User: What surface does this minibinder cover on its target, a DUF6415 family natural product biosynthesis protein from Streptomyces?
Target: MVTVTGSATTHPALAGYVCNDTATVRRALAGLRRSLAAEAVTDQVYSDLNAVLDWHADPTSDQILLITERLRATTVLLIGVVPRLVHPYPTEAMLRLLDVSARHPQPDETLGHVRRLALAVLSVLDLLGDAAP
Starting binder: MSEPKRKILSKGKSAGFSEFEIRILEALLNGDPEEAVEALAEEFRKGSIDDETIDRAGTFLYENIDLLSPEDRREVLEAFVEFMRLLQELR

In silico complex, binder last:
């Protein structure tokens, strides 16, 4: 039996709502690679999460559109993978992910939307990393 | 059943979904995950449950969920995640 001890260090951040720890994102993705779900997540997903979640990120409108589309594709893969690998089924995290992913933001809300989508994807990826054998 | 929900079911039938898969989709579209589980349990008693069938139905629902109003979409997604939770308990 393999026990994964996930340690998400929450830094006291004055902003409080933007992840500025790329090591945490890399850790979640590395955990995912140890499972059958690793095929669902590519280096591109890792890059996309950093591109919108870094505190200093300033993605262009074209990047926001592309990243949104790719994170929606990742959501489809997670639909199939999560019930096999995460126990108990993470109802709240998946509902949040699916709800955000299905929304189509107004043009002036696209950055906020893609950041919420990225956070929802990261939350689920973190659960997959904790569940990896 | 609302017209967008009937459109989703019609698309499923045209895509070749079985009566079993259509029953699951209809139950989820009606916000009734327990009925979806009952359909699954009946098919299990007939001798097979295929993970690909469940994945296919779930993916189809997600890909067509934007045809629903935001309120219906939320209700259907709630039913879907509850169905996945209940399904996991069957295994």
């Amino acid at each position: 039996m393999v026990t994964v001890t996930g340690s998400a260090t929450t830094h006291p951040a004055l902003a409080g709502y933007v992840c500025n720890d790329t090591a945490t994102v890399r850790r979640a993705l590395a955990g995912l690679r140890r499972s059958l779900a690793a095929e669902a997540v590519t280096d591109q997903v890792y890059s996309d999460l950093n591109a919108v979640l870094d505190w200093h990120a300033d993605p262009t409108s074209d990047q926001i559109l592309l990243i949104t589309e790719r994170l929606r594709a990742t959501t489809v893969l997670l639909i199939g993978v999560v019930p096999r690998l995460v126990h108990p089924y993470p109802t709240e995290a998946m509902l949040r992910l699916l709800d955000v992913s299905a929304r189509h933001p107004q043009p002036d809300e696209t950055l906020g939307h893609v950041r919420r989508l990225a956070l929802a994807v990261l939350s689920v990826l973190d659960l997959l990393g904790d569940a990896a054998p | 059943m609302s017209e967008p929900k009937r459109k989703i079911l019609s698309k499923g039938k045209s895509a070749g979904f079985s009566e079993f898969e259509i029953r699951i989709l209809e139950a989820l579209l009606n916000g009734d995950p327990e009925e979806a589980v009952e359909a699954l349990a009946e098919e299990f008693r007939k001798g097979s449950i295929d993970d690909e069938t469940i994945d296919r139905a779930g993916t189809f629902l997600y890909e067509n969920i934007d045809l629903l109003s935001p309120e219906d979409r939320r209700e259907v997604l709630e039913a879907f995640v509850e169905f996945m939770r209940l399904l996991q308990e069957l295994r």

Advisor: Binder helices 4 and 5 cover a largely nonpolar helical face, including target V76, I79, L95 and L98, and the loop around Y89. All structures and binding changes here are computed, with no measurement to confirm them. Mutations are the binder's, the residues they contact are the target's, and each variant is built on the incumbent, the best design so far.

User: Sort D55N with I65V into a bin: stronger binder, weaker binder or no change.

Advisor: Stronger, by prediction, so this becomes the incumbent. Both sit in helix 4. Position 55 loses its charge and grazes target I79 as well as G80, while 65 brushes A102 before and after. Such faint contacts don't explain the gain.

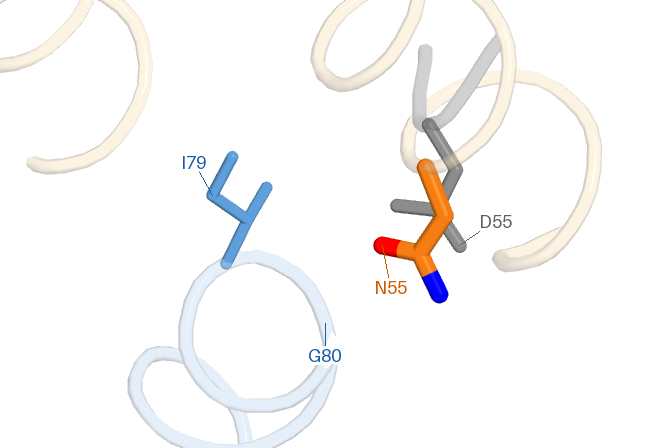
D55N beside target I79 and G80, with the old side chain gray, the new one orange and target residues blue. The close-ups each come from a single predicted structure, whose polar contacts are dashed; some don't hold up in repeat predictions, and the text doesn't count them.

User: Is the V81A, Q88S variant a stronger binder than the incumbent?

Advisor: No, it is predicted to be far weaker, with no reliable pose. In helix 5, V81 normally nestles among target Y89, T91, M94 and L95, and Q88 hydrogen-bonds to H87 and the backbone of P83, V86 and Y89. Shorter side chains plausibly fall short, though their shares of the loss are unknown.

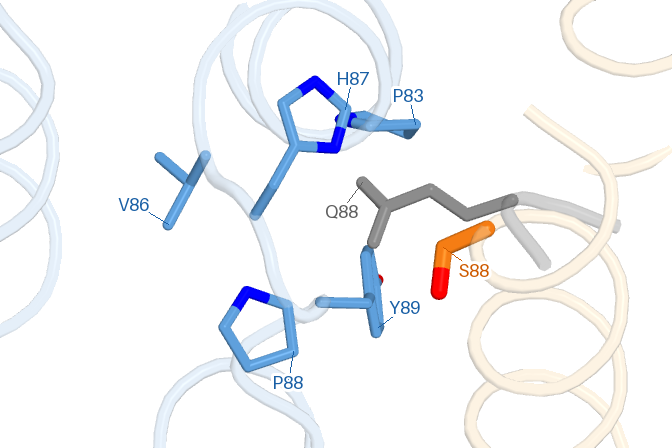
Q88S with target P83, V86, H87, P88 and Y89.

User: I'm considering ordering N55T with Y62S. Does it bind better or worse?

Advisor: Worse; predicted binding drops. In helix 4, Y62 lies against target T75, V76, I79, L98, S101 and A102 and hydrogen-bonds to S101. Serine only skims L98 and A102, and the binder shifts. T55 keeps the same light contacts, so the missing ring is the likelier cause.

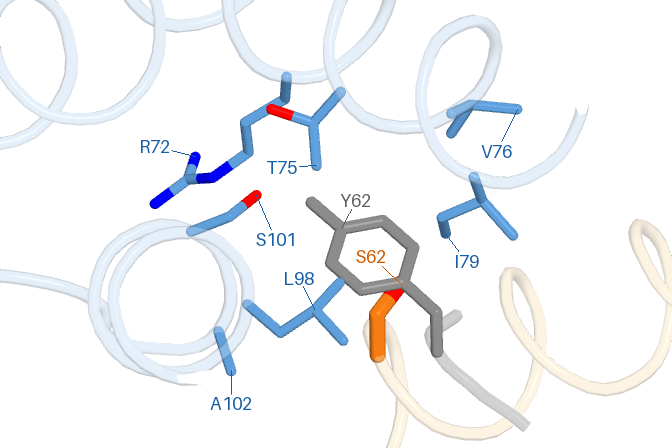
Y62S with target T75, V76, I79, L98 and S101.

User: True or false: T59D with L77R would cost the binder some binding.

Advisor: True, the predicted loss is large, and no pose is trustworthy. In the incumbent, T59 in helix 4 rests on target V76, and L77 in helix 5 on L98 and D99. Both mutations bring charge toward nonpolar surface, where shedding water is probably costly.

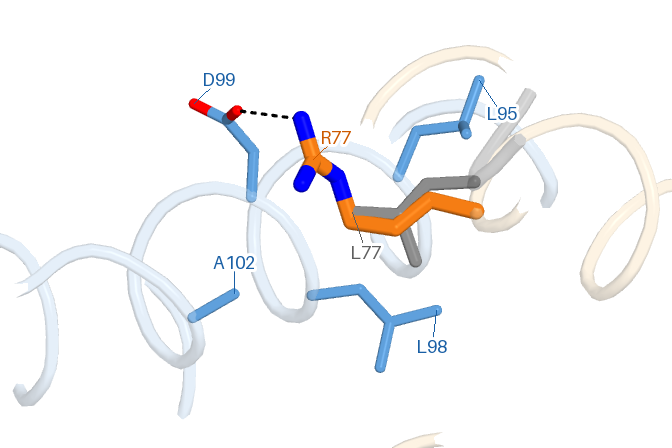
L77R with target L95, L98, D99 and A102.

User: Which bin for N55Q with Y62H: stronger, weaker or unchanged?

Advisor: No real change is predicted, so the incumbent stays. Q55 now hydrogen-bonds to the backbone of target V76 and G80. H62 retains the S101 bond and meets R72, but leaves T75, V76, I79 and L98. Binder E63 gains a salt bridge to R72, and binder D66 new contacts at R103 and H104, while Q88 loses its H87 bond. Polar gains may offset lost packing.

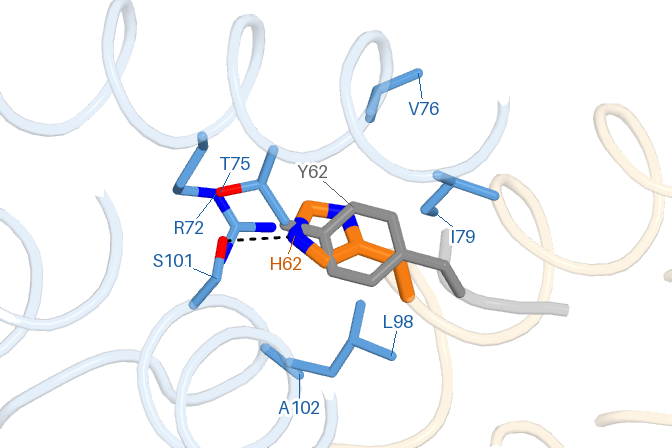
Y62H with target R72, I79, L98, S101 and A102.

User: Does R74P bind more strongly than the incumbent?

Advisor: No, the prediction is weaker. R74 in helix 5 leans on target L95 and forms a salt bridge with D99, while proline makes no lasting contact. Lacking a backbone NH, it may also disturb the helix.

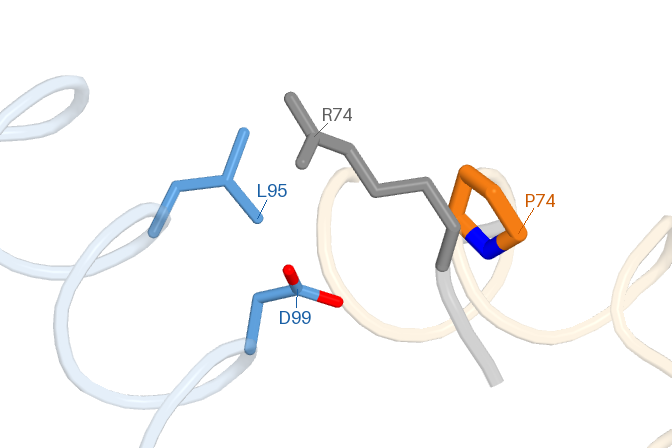
R74P with target L95 and D99.

User: Before I order L77V, does it bind better or worse?

Advisor: Much worse, as modelled. Valine still touches target L98 but no longer reaches D99. It is shorter than leucine and less suited to a helix, so nonpolar character alone seems insufficient here.

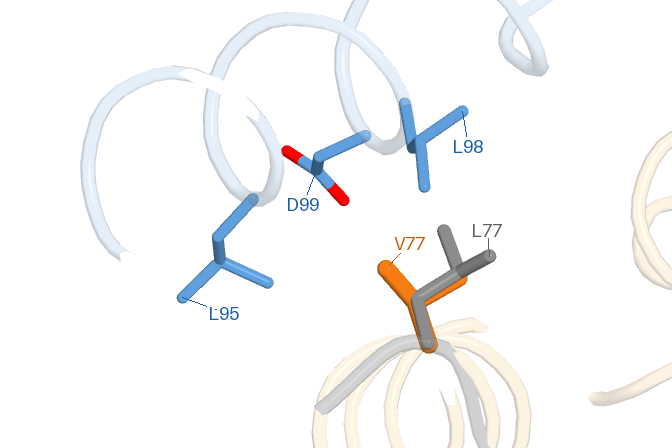
L77V with target L95, L98 and D99.

User: True or false: K13R, A27G and V81A together would cost binding.

Advisor: True, predicted binding falls. Positions 13 and 27, in helices 1 and 2, have no stable target contact either way. A81 merely grazes target Y89 and T91 and leaves M94 and L95, and the binder's hydrogen bonds to H104 and H87 disappear. An underfilled patch is a likely cause, though the distant mutations could affect the fold.

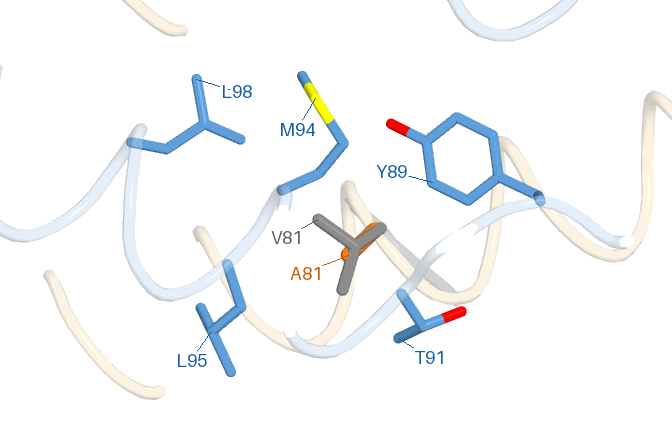
V81A with target Y89, T91, M94 and L95.

User: Sort M84L: stronger, weaker or no change?

Advisor: Far weaker, by prediction. This helix 5 position packs against target P83 and Y89 with either side chain, but binder V81 loses M94. Branched leucine may fit less well than flexible methionine, though the contacts hardly explain so large a drop.

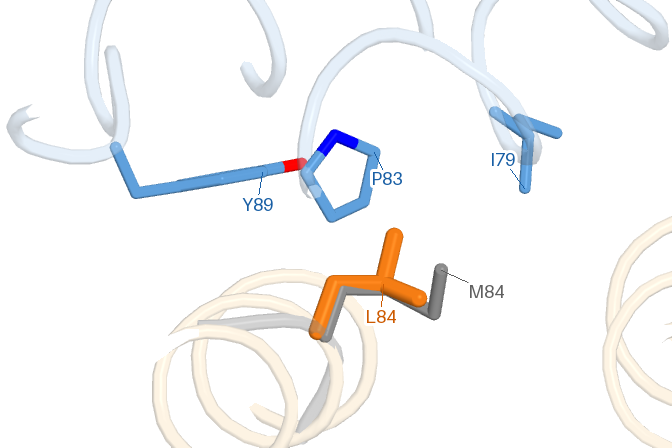
M84L with target I79, P83 and Y89, the old binder overlaid on the new pose.

User: Is the T59V, E63L, F80Y variant stronger than the incumbent?

Advisor: Yes, it is predicted to be stronger and becomes the incumbent. V59 swaps a hydroxyl for a methyl and adds target I79 to its V76 contact, which suits that nonpolar patch. L63, also in helix 4, gives up a faint touch on V76. Y80 in helix 5 keeps L98 but loses I79. No mutation can be credited alone.

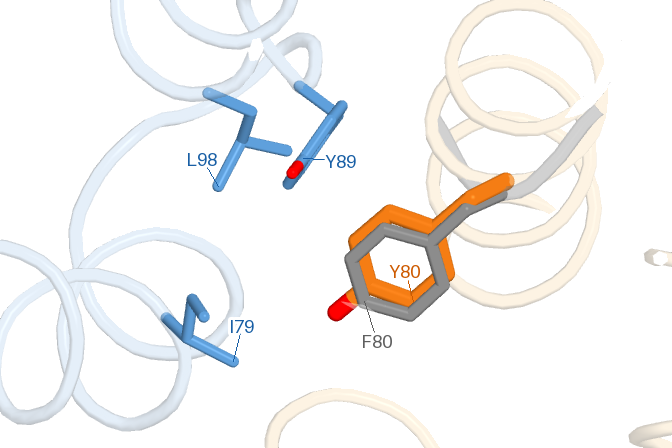
F80Y with target I79, Y89 and L98.

User: If I order V81K with R85A, should I expect better or worse binding?

Advisor: Expect much worse, with no dependable pose. Lysine brings a long, charged chain to valine's mostly nonpolar patch, probably a poor fit. Alanine also removes the helix 5 arginine that rests on target T91.

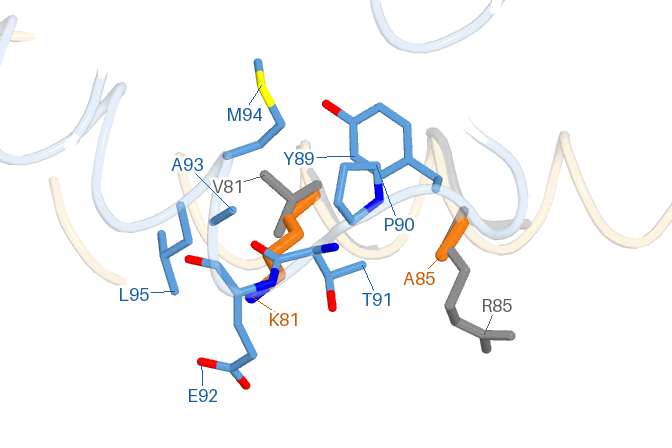
V81K and R85A with target Y89, T91, M94 and L95, the variant overlaid on the earlier design's pose.

User: True or false: R85H would cost some binding.

Advisor: False; predicted binding is retained, and the incumbent stays. Histidine keeps target T91 and adds Y89, suggesting that this position can pack without arginine's charge.

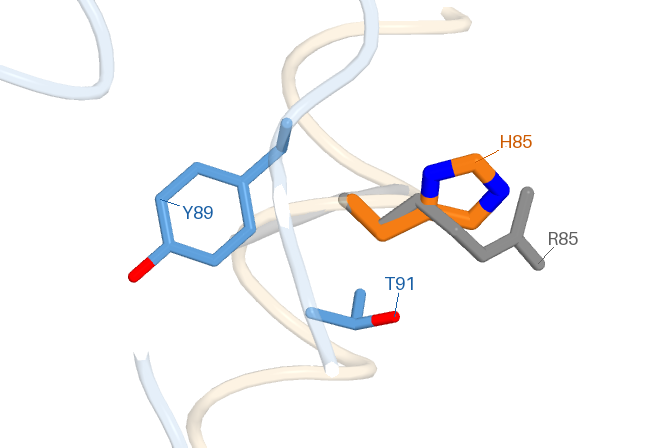
R85H with target Y89 and T91.

User: Which bin takes Y62F, L77F and V81A together?

Advisor: Weaker, by a large predicted margin. F62 keeps most of its packing but loses target A102 and the S101 hydrogen bond. Bulkier F77 trades D99 for A102, and A81 holds only L95. Binder R73 also loses its salt bridge to D99, and R74 its L95 contact. Every V81A variant so far fares poorly, but always alongside other mutations.

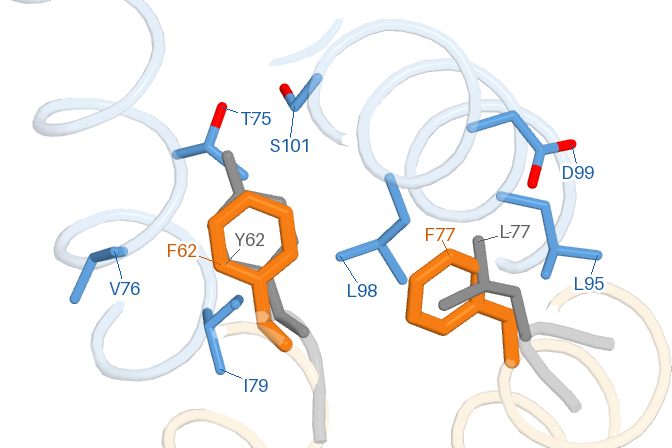
Y62F and L77F with target V76, I79, L98, D99 and S101.

User: Is N55Q with D66W stronger than the incumbent?

Advisor: No, it is predicted to be equivalent and isn't kept. The longer Q55 packs on target G80 and hydrogen-bonds to R84. W66 in helix 4 still lies against H104 but lacks aspartate's hydrogen bond to it. The changes may cancel, or each may matter little.

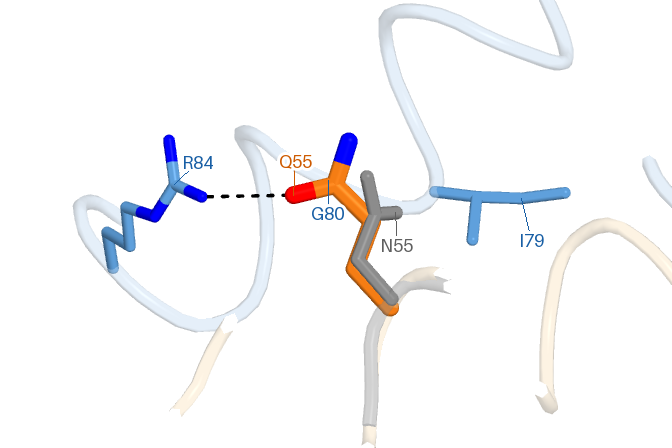
N55Q with target I79, G80 and R84.

User: I'm weighing an order for R73G. Better or worse?

Advisor: Neither; predicted binding is about the same, so the incumbent stands. R73 in helix 5 forms a salt bridge with target D99 but also sits near positively charged R103. Glycine contacts neither, perhaps shedding an attraction and a repulsion together.

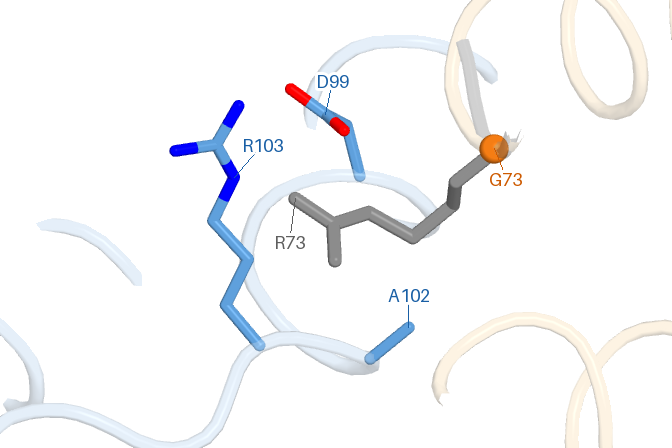
R73G with target D99, A102 and R103.

User: True or false: P4E with D66S would cost binding.

Advisor: False; predicted binding holds, without displacing the incumbent. Position 4 in helix 1 stays clear of the target. S66 only brushes target A102 and H104, and both the H104 hydrogen bond and binder Q88's bond to H87 go. Those bonds appear dispensable.

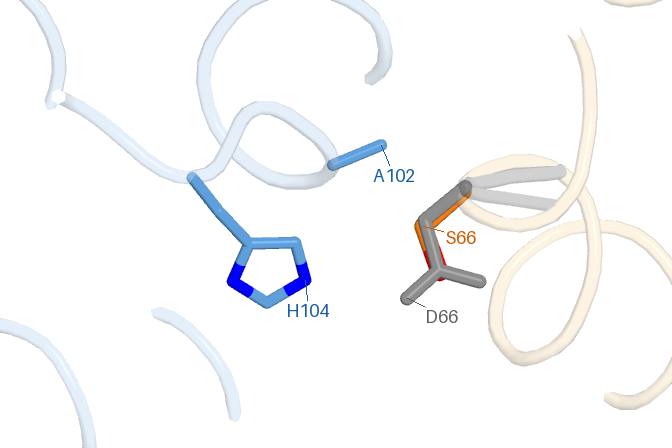
D66S with target A102 and H104.

User: Sort I49V: stronger, weaker or no change?

Advisor: Stronger, by prediction, making it the incumbent. This loop position has no persistent target contact with either side chain, so the interface doesn't explain the gain. Trimming a methyl group might alter the binder's own packing.

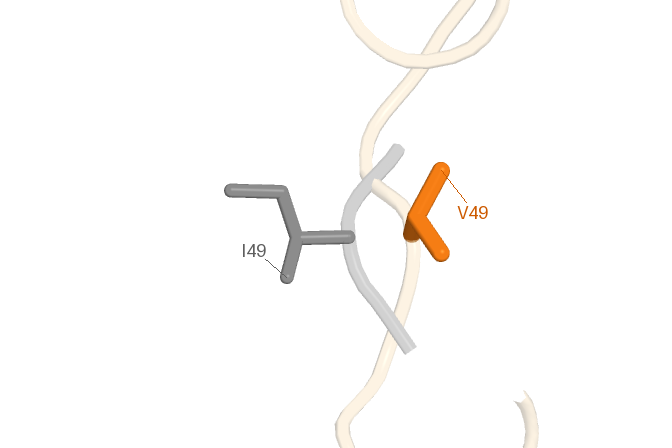
I49V, with no target residue close enough to draw.

User: Is V81T stronger than the incumbent?

Advisor: No, the two are predicted to be equivalent, and valine stays. Threonine has a similar branched shape and keeps target Y89, T91, M94 and L95, although binder R85 loses T91. Given the alanine and lysine variants, size and shape seem to matter more here than being strictly nonpolar.

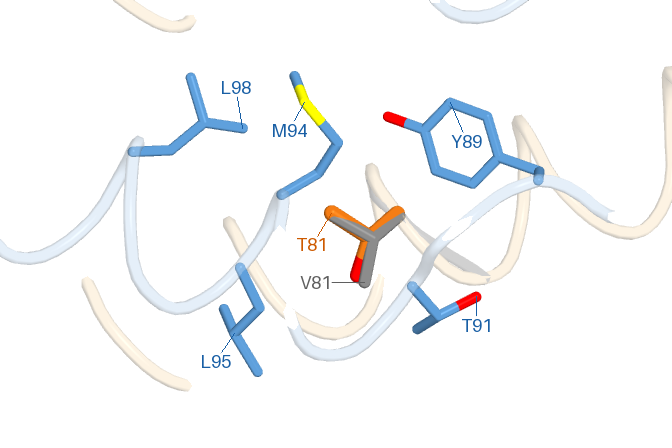
V81T with target Y89, T91, M94 and L95, the old binder overlaid on the new pose.

User: Would an order combining E78A, R85L and Q88H bind better or worse?

Advisor: Neither; the prediction is about level, and the incumbent remains. In helix 5, A78 only grazes target L95, where glutamate packs, and L85 keeps Y89 and T91. H88 retains just P83, through packing and a backbone hydrogen bond. Glutamine's wider network therefore seems optional, at least in this combination.

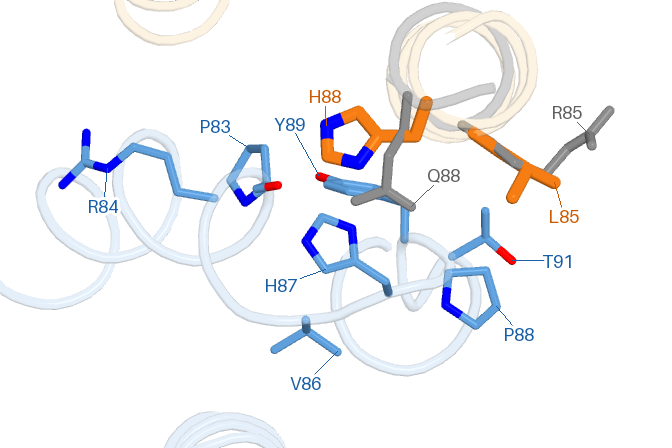
Q88H and R85L with target P83, V86, H87, Y89 and T91.

User: Which design comes out best overall?

Advisor: The one carrying I49V, D55N, T59V, E63L, I65V and F80Y. It is predicted to bind far better than the start, with a confidently modelled interface.
Final binder: MSEPKRKILSKGKSAGFSEFEIRILEALLNGDPEEAVEALAEEFRKGSVDDETINRAGVFLYLNVDLLSPEDRREVLEAYVEFMRLLQELR

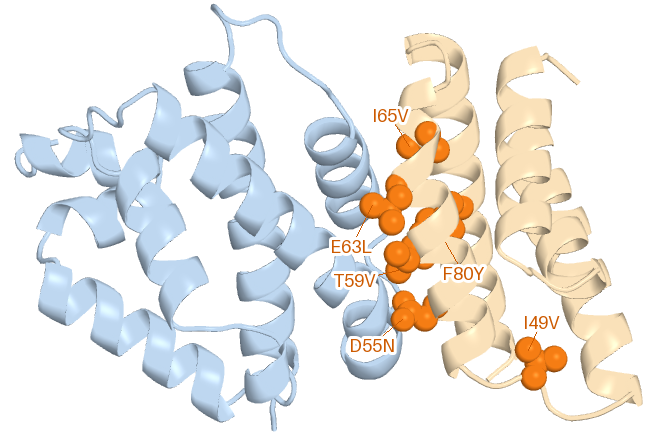
The final complex, target pale blue and binder pale orange, with side chains that differ from the start as orange spheres.

User: What does this target want from a binder?

Advisor: The predictions favor close-fitting side chains along binder helix 5: leucine at 77 against target L98, a small branched valine or threonine at 81 among Y89, T91, M94 and L95, and methionine at 84 against P83 and Y89. They also favor arginine over proline at 74, facing D99, and a ring at 62 that can hydrogen-bond to S101. Valine at 59 and tyrosine at 80 belong to a favored combination, without separate evidence for either.

Binder positions 55, 66, 73, 78 and 85 look tolerant, and 88 accepts histidine, though several of these change only alongside others. The predictions argue against L77V, M84L and R74P individually. Less directly, they advise against shrinking 62 to serine or 81 to alanine, and against charges at 59, 77 or 81, where the binder meets the target's nonpolar face.